# Reading a nanobody's interface with a STAS domain

The target is a STAS domain-containing protein from Amycolatopsis. Its binding site combines several helices with neighboring loops, and the binder is a nanobody of 116 residues.

Target sequence: MTEDQWLPLSGSVVETIIQLHVRKEPGATVVSVEGEVDLLTAPRLAAVLTEQADGPAGLLVADLSTVDFFGAAGLEALAQAQRRAVRAGVSFRLVAGPQVRRLLSLLQSEQPLHVYESLAEAIG

Starting nanobody: EVQLVESGGGLVQAGGSLRLSCAASGSISDIIEAGWYRQAPGKQRVVVASIYGEILPNYSNSVKGRFTISRDNAKNTVYLQMNSLKPEDTAVYYCWLLERDARPYWGQGTQVTVSS

Structure prediction before any mutation:
């Protein structure tokens, strides 16, 4: 392990790998995620989701339907967001494609995540 | 202390294949995920592939269908089979292992060079 390899990525570098778009809708805050969620970028995902997890709408949706890669570090980011939302009385829902759903199906403990196939279903 | 030792890199013509190995040289008991990053000259480190547990691989779009990741838990080793190599695959490849409830371990990197 070298010192350069384990250092956190800078904010501008991270934004070239993962893109997060926060949209406020009636009844929900939606965070749309594009790009790659991995060991180097998951901290950014966690930060954005937890920042949105106690908003006034009462529902936070993470839309992962267009991510290019989603590894185990992403699961911890989602768990952090869920814990924050539960404390705030906010519902937390996910939109996920087949690859992310397969990874989630291997998760066997703690609070279950509520997963939907489309944003319309997650909001409705 | 755990150290990761990568091997299998080298120079290969486009269309060729290489197999990278990454072996842990210490005691690791509960690896929940392992994978590979690469860094091309002047570019950022980006994910290539990972495997969750022993059974769920995941690949970046640029390598799907060409690369295969696997693990051998008896040897604490992760492999990356790279087929149909392209000049764009030229990079230093770094392995990583994530032990449950621990920080990840990183390798020192192995050079892969794909000539046209």
């Amino acid at each position: 392990m070298t010192e350069d390899q384990w250092l956190p990525l800078s904010g501008s570098v991270v934004e070239t790998i993962i893109q997060l778009h926060v949209r406020k809708e009636p009844g929900a805050t939606v965070v749309s995620v594009e790009g790659e969620v991995d060991l180097l970028t998951a901290p950014r995902l966690a930060a954005v989701l937890t920042e949105q997890a106690d908003g006034p709408a009462g529902l936070l949706v993470a839309d992962l339907s267009t991510v290019d890669f989603f590894g185990a570090a992403g699961l911890e980011a989602l768990a952090q967001a869920q814990r924050r939302a539960v404390r705030a009385g906010v519902s937390f829902r996910l939109v996920a494609g087949p690859q992310v759903r397969r990874l989630l199906s291997l998760l066997q403990s703690e609070q279950p995540l509520h997963v939907y196939e489309s944003l319309a279903e997650a909001i409705g | 202390e755990v150290q990761l030792v990568e091997s299998g890199g080298g120079l290969v013509q486009a269309g060729g294949s290489l197999r990278l190995s990454c072996a842990a040289s210490g005691s690791i008991s509960d690896i929940i995920e392992a994978g590979w990053y690469r860094q091309a000259p002047g570019k950022q480190r980006v994910v290539v592939a990972s495997i969750y547990g022993e059974i769920l691989p995941n690949y970046s779009n640029s390598v799907k269908g060409r690369f295969t990741i696997s693990r051998d838990n008896a040897k604490n080793t992760v492999y990356l089979q790279m087929n149909s190599l392209k000049p764009e695959d030229t990079a230093v490849y770094y392995c990583w292992l994530l032990e449950r409830d621990a920080r990840p371990y990183w390798g020192q990197g192995t050079q892969v060079t794909v000539s046209s």

Residues are numbered sequentially along each chain, not by an antibody scheme. The site includes loop residues Asp38 to Leu40 and Asp68 to Gly71, along with helical Ala72, Glu76, Gln99, Arg102, Leu103, Leu106 and Leu107.

All structures and binding changes here come from computation, not measurement. Each step makes its swaps in the baseline, the best design so far.

## 1. S50N + Y52D

Q: In the binder's CDR2 loop, Ser50 grazes target Phe69, and Tyr52 rests on Ala72, Leu103 and Leu106. What does S50N + Y52D do?

A: Predicted binding is far weaker, and the model cannot place the nanobody reliably. Aspartate probably pays heavily for giving up water beside leucines, though Asn50 may share the blame.

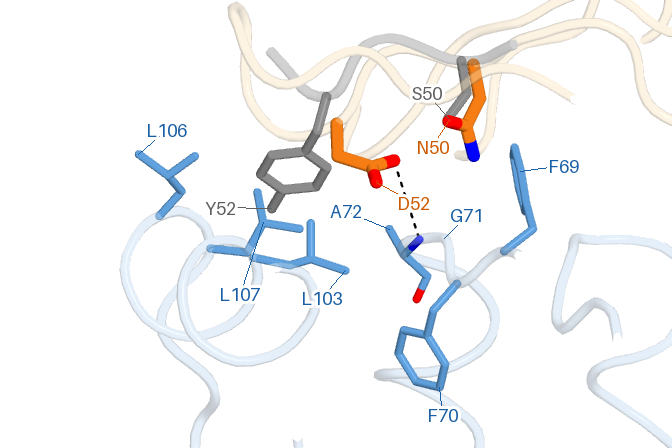
Y52D + S50N near target Phe69, Ala72, Leu103 and Leu106, with old side chains gray, new ones orange and target residues blue. Here and below, any dashes link polar atoms that lie close in one sampled model; the text follows the consensus of the predictions, so the two can differ.

## 2. L56D + N58H

Q: Binder Leu56 lies against target Arg102, Leu103 and Leu106, while Asn58 meets Phe69 and Gln99 and hydrogen-bonds to the Phe70 backbone. How does L56D + N58H fare?

A: It ranks far lower, with no dependable binding geometry. Aspartate could in principle pair with Arg102, but it suits the adjacent leucines poorly, and histidine may not reproduce asparagine's bond.

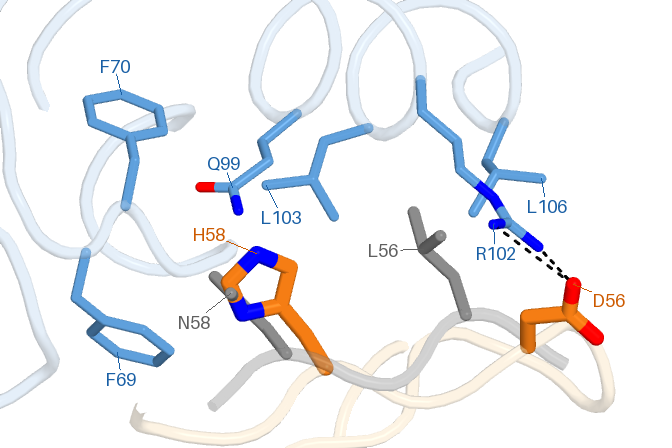
N58H + L56D beside target Phe69, Phe70, Gln99, Arg102, Leu103 and Leu106.

## 3. S50T + Y59F

Q: Binder Ser50 and Tyr59 both brush target Phe69, and Tyr59 also skims Asp68. What follows from S50T + Y59F?

A: The variant is much less likely to bind, by the model. Thr50 presses closer to Phe69 and Phe59 stays peripheral, while binder Glu33 loses contact with target Gly71. These small shifts do not readily explain so large a drop.

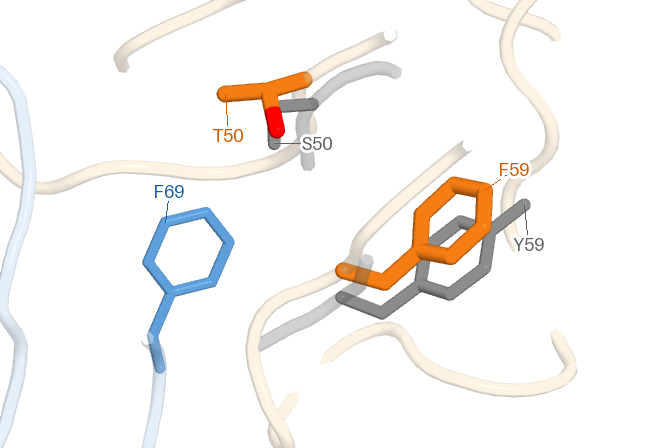
S50T + Y59F next to target Phe69.

## 4. I55M + N58Y

Q: Binder Ile55 only just reaches target Leu106, and Asn58 bonds to the Phe70 backbone. What happens with I55M + N58Y?

A: The pair is predicted to destabilize the complex greatly. Met55 gains contact with Arg102, Leu103 and Leu106, and Tyr58 bonds to the Asp68 backbone instead of Phe70. Elsewhere, the binder's framework residue Tyr37 loses its hydrogen bonds to target Asp38 and Leu39 and its contact with Leu40. The bulkier CDR2 may shift the whole nanobody, so that local gains cost distant anchors.

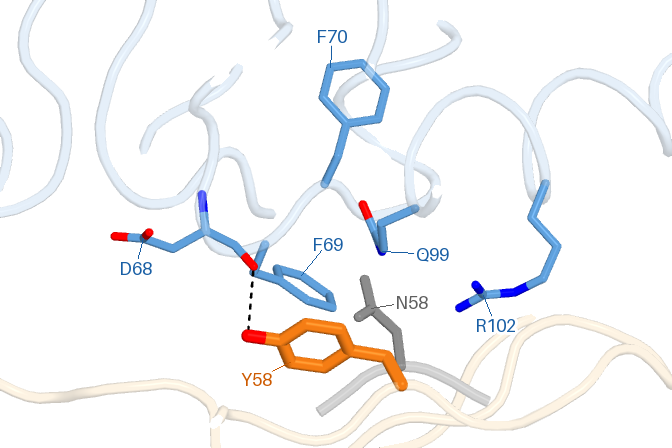
N58Y among target Asp68, Phe69, Phe70, Gln99 and Arg102.

## 5. L56N + P57T

Q: Binder Leu56 covers target Arg102, Leu103 and Leu106, and the Pro57 backbone bonds to Gln99. Where does L56N + P57T rank?

A: Far below the baseline, and its placement is uncertain. Even uncharged, a polar side chain is probably a poor match for those leucines. Removing proline may also loosen the loop.

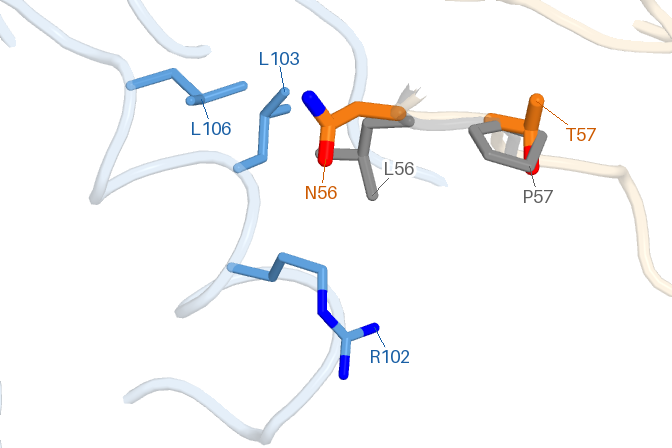
L56N + P57T by target Arg102, Leu103 and Leu106.

## 6. Y52V + P57I + N58S

Q: Binder Tyr52 touches target Ala72, Leu103 and Leu106, Pro57 bonds to Gln99, and Asn58 bonds to Phe70. What comes of Y52V + P57I + N58S?

A: Predicted binding is weaker. Val52 leaves Ala72 but sits against Leu103, Leu106 and Leu107, and Ile57 keeps the backbone bond to Gln99. Ser58 bonds to Gln99 rather than Phe70. The shorter serine may be unable to replace that backbone anchor, though no swap is isolated here.

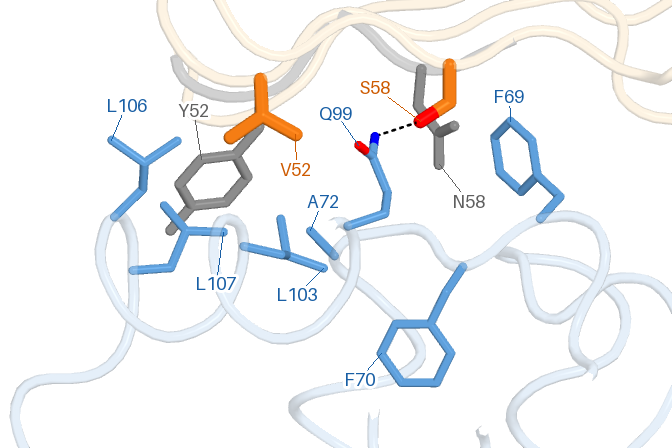
Y52V + N58S with target Phe69, Phe70, Ala72, Gln99, Leu103, Leu106 and Leu107.

## 7. E33Q + Y52V + N58S

Q: Glu33, in the binder's CDR1, lies over target Gly71 and Ala72 and bonds to the Ala72 backbone. Tyr52 faces the leucines and Asn58 bonds to Phe70. How does E33Q + Y52V + N58S compare?

A: It ranks much lower, and the model finds no convincing arrangement. Y52V and N58S still allowed one in step 6, alongside P57I, so suspicion falls on E33Q. Ala72 sits near the start of a helix, where exposed backbone NH groups tend to favor a carboxylate over a neutral amide.

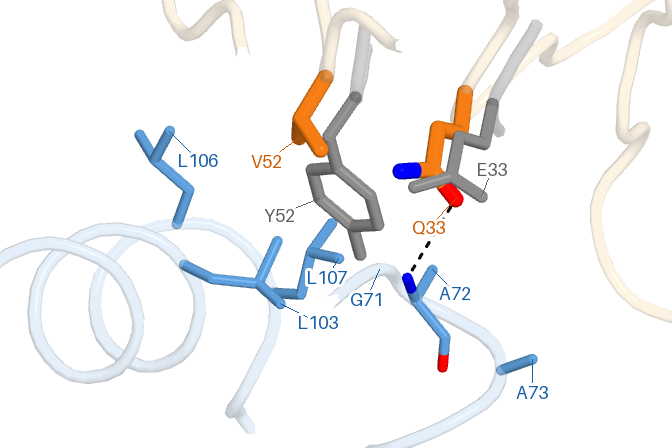
Y52V + E33Q near target Gly71, Ala72, Ala73, Leu103, Leu106 and Leu107.

## 8. S50V + Y52G

Q: Binder Ser50 lightly meets target Phe69, and Tyr52 spans Ala72, Leu103 and Leu106. What is the effect of S50V + Y52G?

A: By the model, binding becomes far less likely, with no trustworthy structure for the complex. Glycine leaves no side chain to cover the leucines, and branched valine may crowd the space beside Phe69.

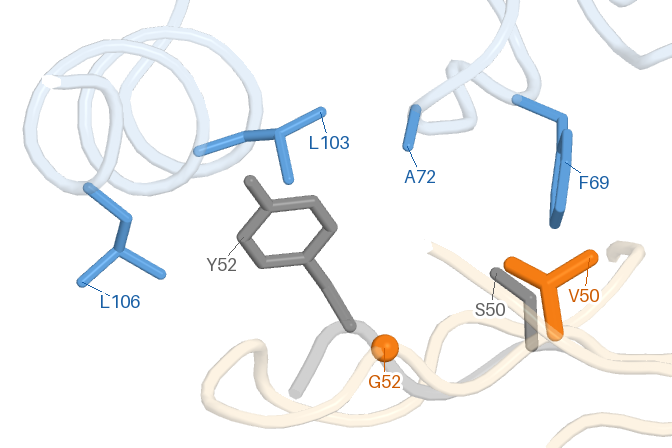
Y52G + S50V beside target Phe69, Ala72, Leu103 and Leu106.

## 9. A102F + P104S

Q: In the binder's CDR3, Ala102 has no lasting contact with the target, and Pro104 leans on Leu39. What does A102F + P104S change?

A: The pair is predicted to stabilize the complex, and it joins the baseline. Phe102 reaches target Glu76, while Ser104 keeps the Leu39 contact. Binder Arg45 and Val46 gain contact with target Leu40 and Ile17, respectively, though binder Trp96 leaves Leu39. The ring probably covers unused helix surface, and serine may let the loop adjust, but their contributions cannot be separated.

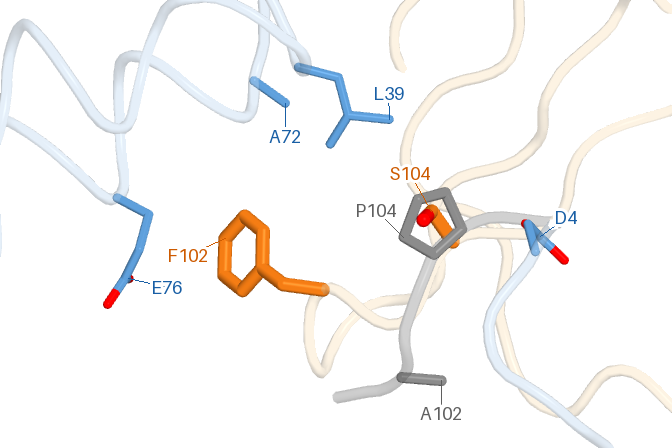
P104S + A102F with target Asp4, Leu39, Ala72 and Glu76.

## 10. E33K + L98A

Q: Binder Glu33 bonds to the backbone of target Ala72, and CDR3 Leu98 skims Leu39, Ala72 and Ala73. How does E33K + L98A do?

A: Predicted binding is much weaker, and the nanobody's position is unresolved. Lysine cannot accept a hydrogen bond and brings positive charge to a helix end that likely prefers negative. Alanine may also leave a gap.

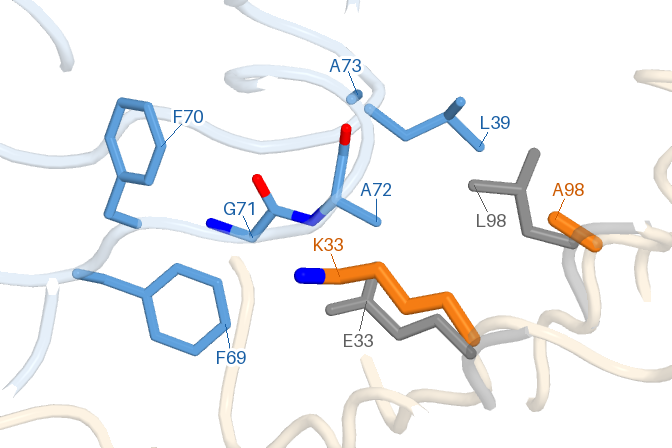
E33K + L98A, laid onto the earlier design's pose, near target Leu39, Phe69, Gly71, Ala72 and Ala73.

## 11. S50T + Y59R + Y105E

Q: Binder Ser50 and Tyr59 graze target Phe69, while CDR3 Tyr105 has no regular partner on the target. What results from S50T + Y59R + Y105E?

A: The variant ranks far lower. Thr50 again moves against Phe69, Arg59 stays marginal, and Glu105 finds no steady contact. Binder Tyr37 and Gln44 lose their bonds to target Asp38 and Thr16, and binder Trp106 leaves Trp6. As step 3 also suggests, extra bulk at position 50 might disturb the fit, but both steps replace Tyr59 too.

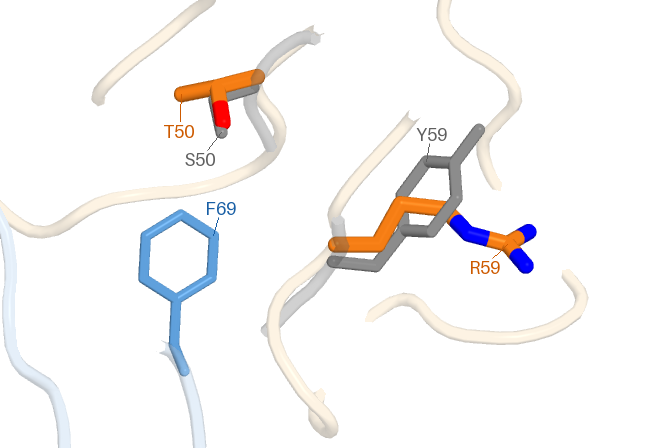
Y59R + S50T next to target Phe69.

## 12. I32E + E33Q + L56E

Q: Binder Ile32 brushes target Ala72, Glu33 bonds to its backbone, and Leu56 lies on Arg102, Leu103 and Leu106. What about I32E + E33Q + L56E?

A: Together they are predicted to destabilize the complex severely, leaving no reliable binding mode. A carboxylate at position 32 apparently cannot make up for the other changes, and Glu56 probably clashes chemically with the leucines.

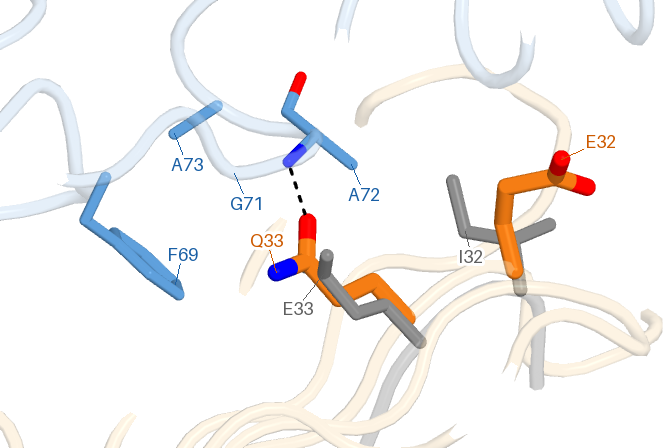
E33Q + I32E by target Phe69, Gly71, Ala72 and Ala73.

## 13. S50N + F102D + S104N

Q: Binder Ser50 sits at the edge of target Phe69, Phe102 rests on Glu76, and Ser104 meets Leu39. How does S50N + F102D + S104N turn out?

A: It is far less likely to bind, by the model, which settles on no clear orientation. Asp102 would bring negative charge toward Glu76, a plausible source of repulsion. S50N also appeared in step 1 and could contribute.

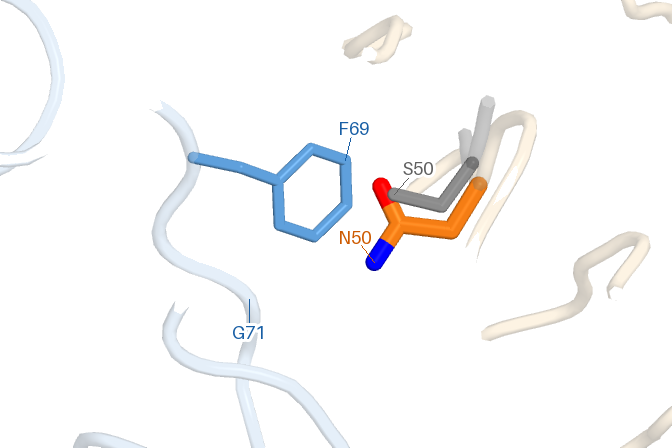
S50N near target Phe69 and Gly71.

## 14. Y59V + F102K + S104Q

Q: Binder Tyr59 skims target Asp68 and Phe69, Phe102 covers Glu76, and Ser104 touches Leu39. What does Y59V + F102K + S104Q yield?

A: Much weaker predicted binding. Val59 remains peripheral and Gln104 retains Leu39, but Lys102 hardly reaches Glu76 despite its opposite charge. Binder Tyr37 loses its bond to Asp38, and binder Glu33 and Trp106 leave Gly71 and Leu40. A broad ring may serve position 102 better than either charge, though the accompanying swaps cloud the comparison.

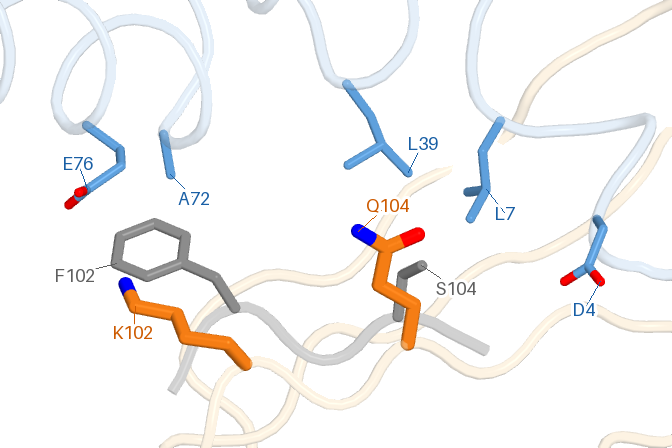
S104Q + F102K with target Asp4, Leu7, Leu39, Ala72 and Glu76.

## 15. N58S + L98Y

Q: Binder Asn58 bonds to the backbone of target Phe70, and Leu98 sits loosely by Leu39, Ala72 and Ala73. Where does N58S + L98Y land?

A: It ranks lower. Tyr98 fits more closely against those same residues, but Ser58 again trades Phe70 for Gln99. Binder Val46 and Val47 also lose target Ile17 and Glu36. The missing backbone bond, shared with step 6, is a plausible cause.

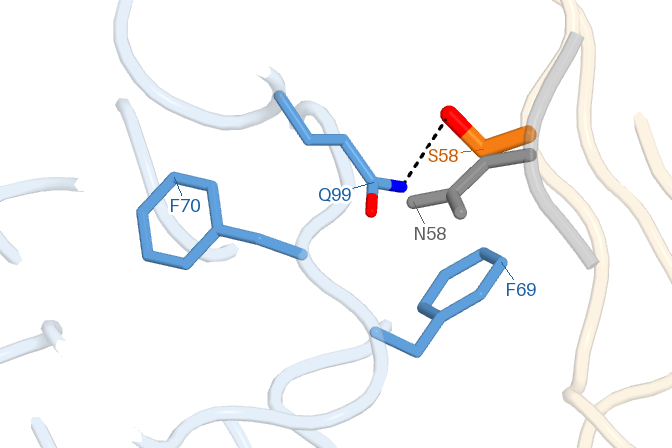
N58S beside target Phe69, Phe70 and Gln99.

## 16. I32V + I55V + L56I

Q: Binder Ile32 grazes target Ala72, Ile55 grazes Arg102 and Leu106, and Leu56 lies against Arg102, Leu103 and Leu106. What does I32V + I55V + L56I do?

A: The set is predicted to destabilize the complex. Neither valine holds a steady contact, and Ile56 keeps only Arg102. Isoleucine branches nearer the backbone than leucine, so shape seems to matter at position 56 as well as hydrophobicity.

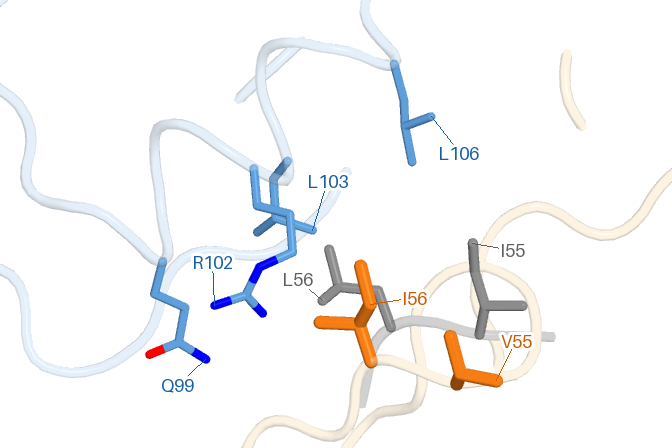
L56I + I55V near target Gln99, Arg102, Leu103 and Leu106.

## 17. Y52V + G53L + I55V

Q: Binder Tyr52 rests on target Ala72, Leu103 and Leu106, Gly53 has no steady contact, and Ile55 brushes Arg102 and Leu106. How does Y52V + G53L + I55V fare?

A: Predicted binding is stronger, and these swaps enter the baseline. Val52 meets Leu107, Leu53 covers Leu106 and Leu107, and Val55 settles against Leu106. Binder Ile32 also reaches Leu107 and Trp96 regains Leu39, while Val47 leaves Glu36. Both valine swaps appeared in lower-ranking variants, so the gain may depend on Leu53, with smaller neighbors making room for it. G53L is never tried alone.

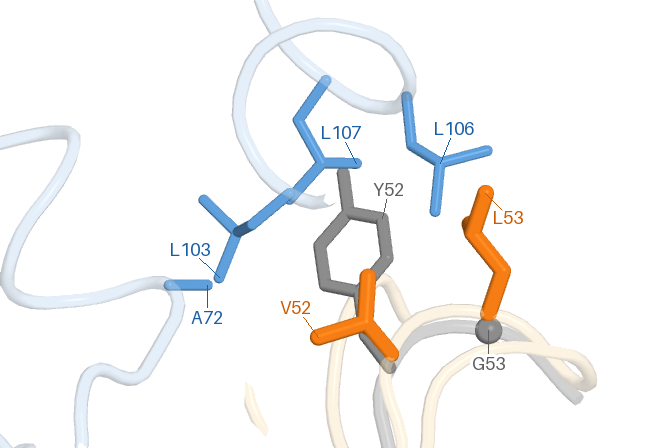
Y52V + G53L with target Ala72, Leu103, Leu106 and Leu107.

## The resulting design

The best design carries Y52V + G53L + I55V + A102F + P104S. It ranks far higher than the start, and its interface is predicted with confidence.

Final nanobody: EVQLVESGGGLVQAGGSLRLSCAASGSISDIIEAGWYRQAPGKQRVVVASIVLEVLPNYSNSVKGRFTISRDNAKNTVYLQMNSLKPEDTAVYYCWLLERDFRSYWGQGTQVTVSS

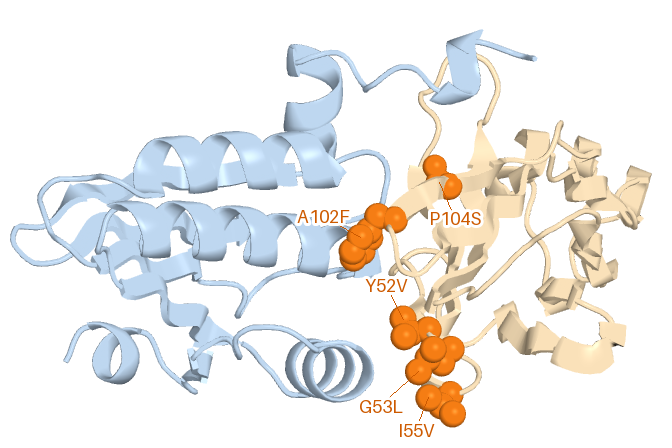
The whole final complex, with the target pale blue, the binder pale orange and side chains that differ from the start as orange spheres.

## What this target wants

Because the swaps come in groups, preferences at single positions are inferences.

The predictions favor hydrophobic cover over target Leu103, Leu106 and Leu107, supplied by binder Leu56 and the combination of Val52, Leu53 and Val55, with help from Ile32. They also favor a ring at binder position 102 against target Glu76, in company with Ser104.

Polar anchors appear to hold this surface in place: binder Glu33 to the Ala72 backbone, Asn58 to the Phe70 backbone, and Tyr37 to Asp38 and the Leu39 backbone. Around them, binder Trp96 and Trp106 cover target Leu39, and Val47 meets Phe69.

The predictions argue against polar or charged side chains at binder position 56, aspartate or glycine at 52, charge at 102, and replacing Glu33 or Asn58. Ser50 and Tyr59 also seem best kept despite their light contacts, since every variant altering either ranks far lower. Added contact is not enough by itself: the favored designs extend the interface while preserving its polar anchors.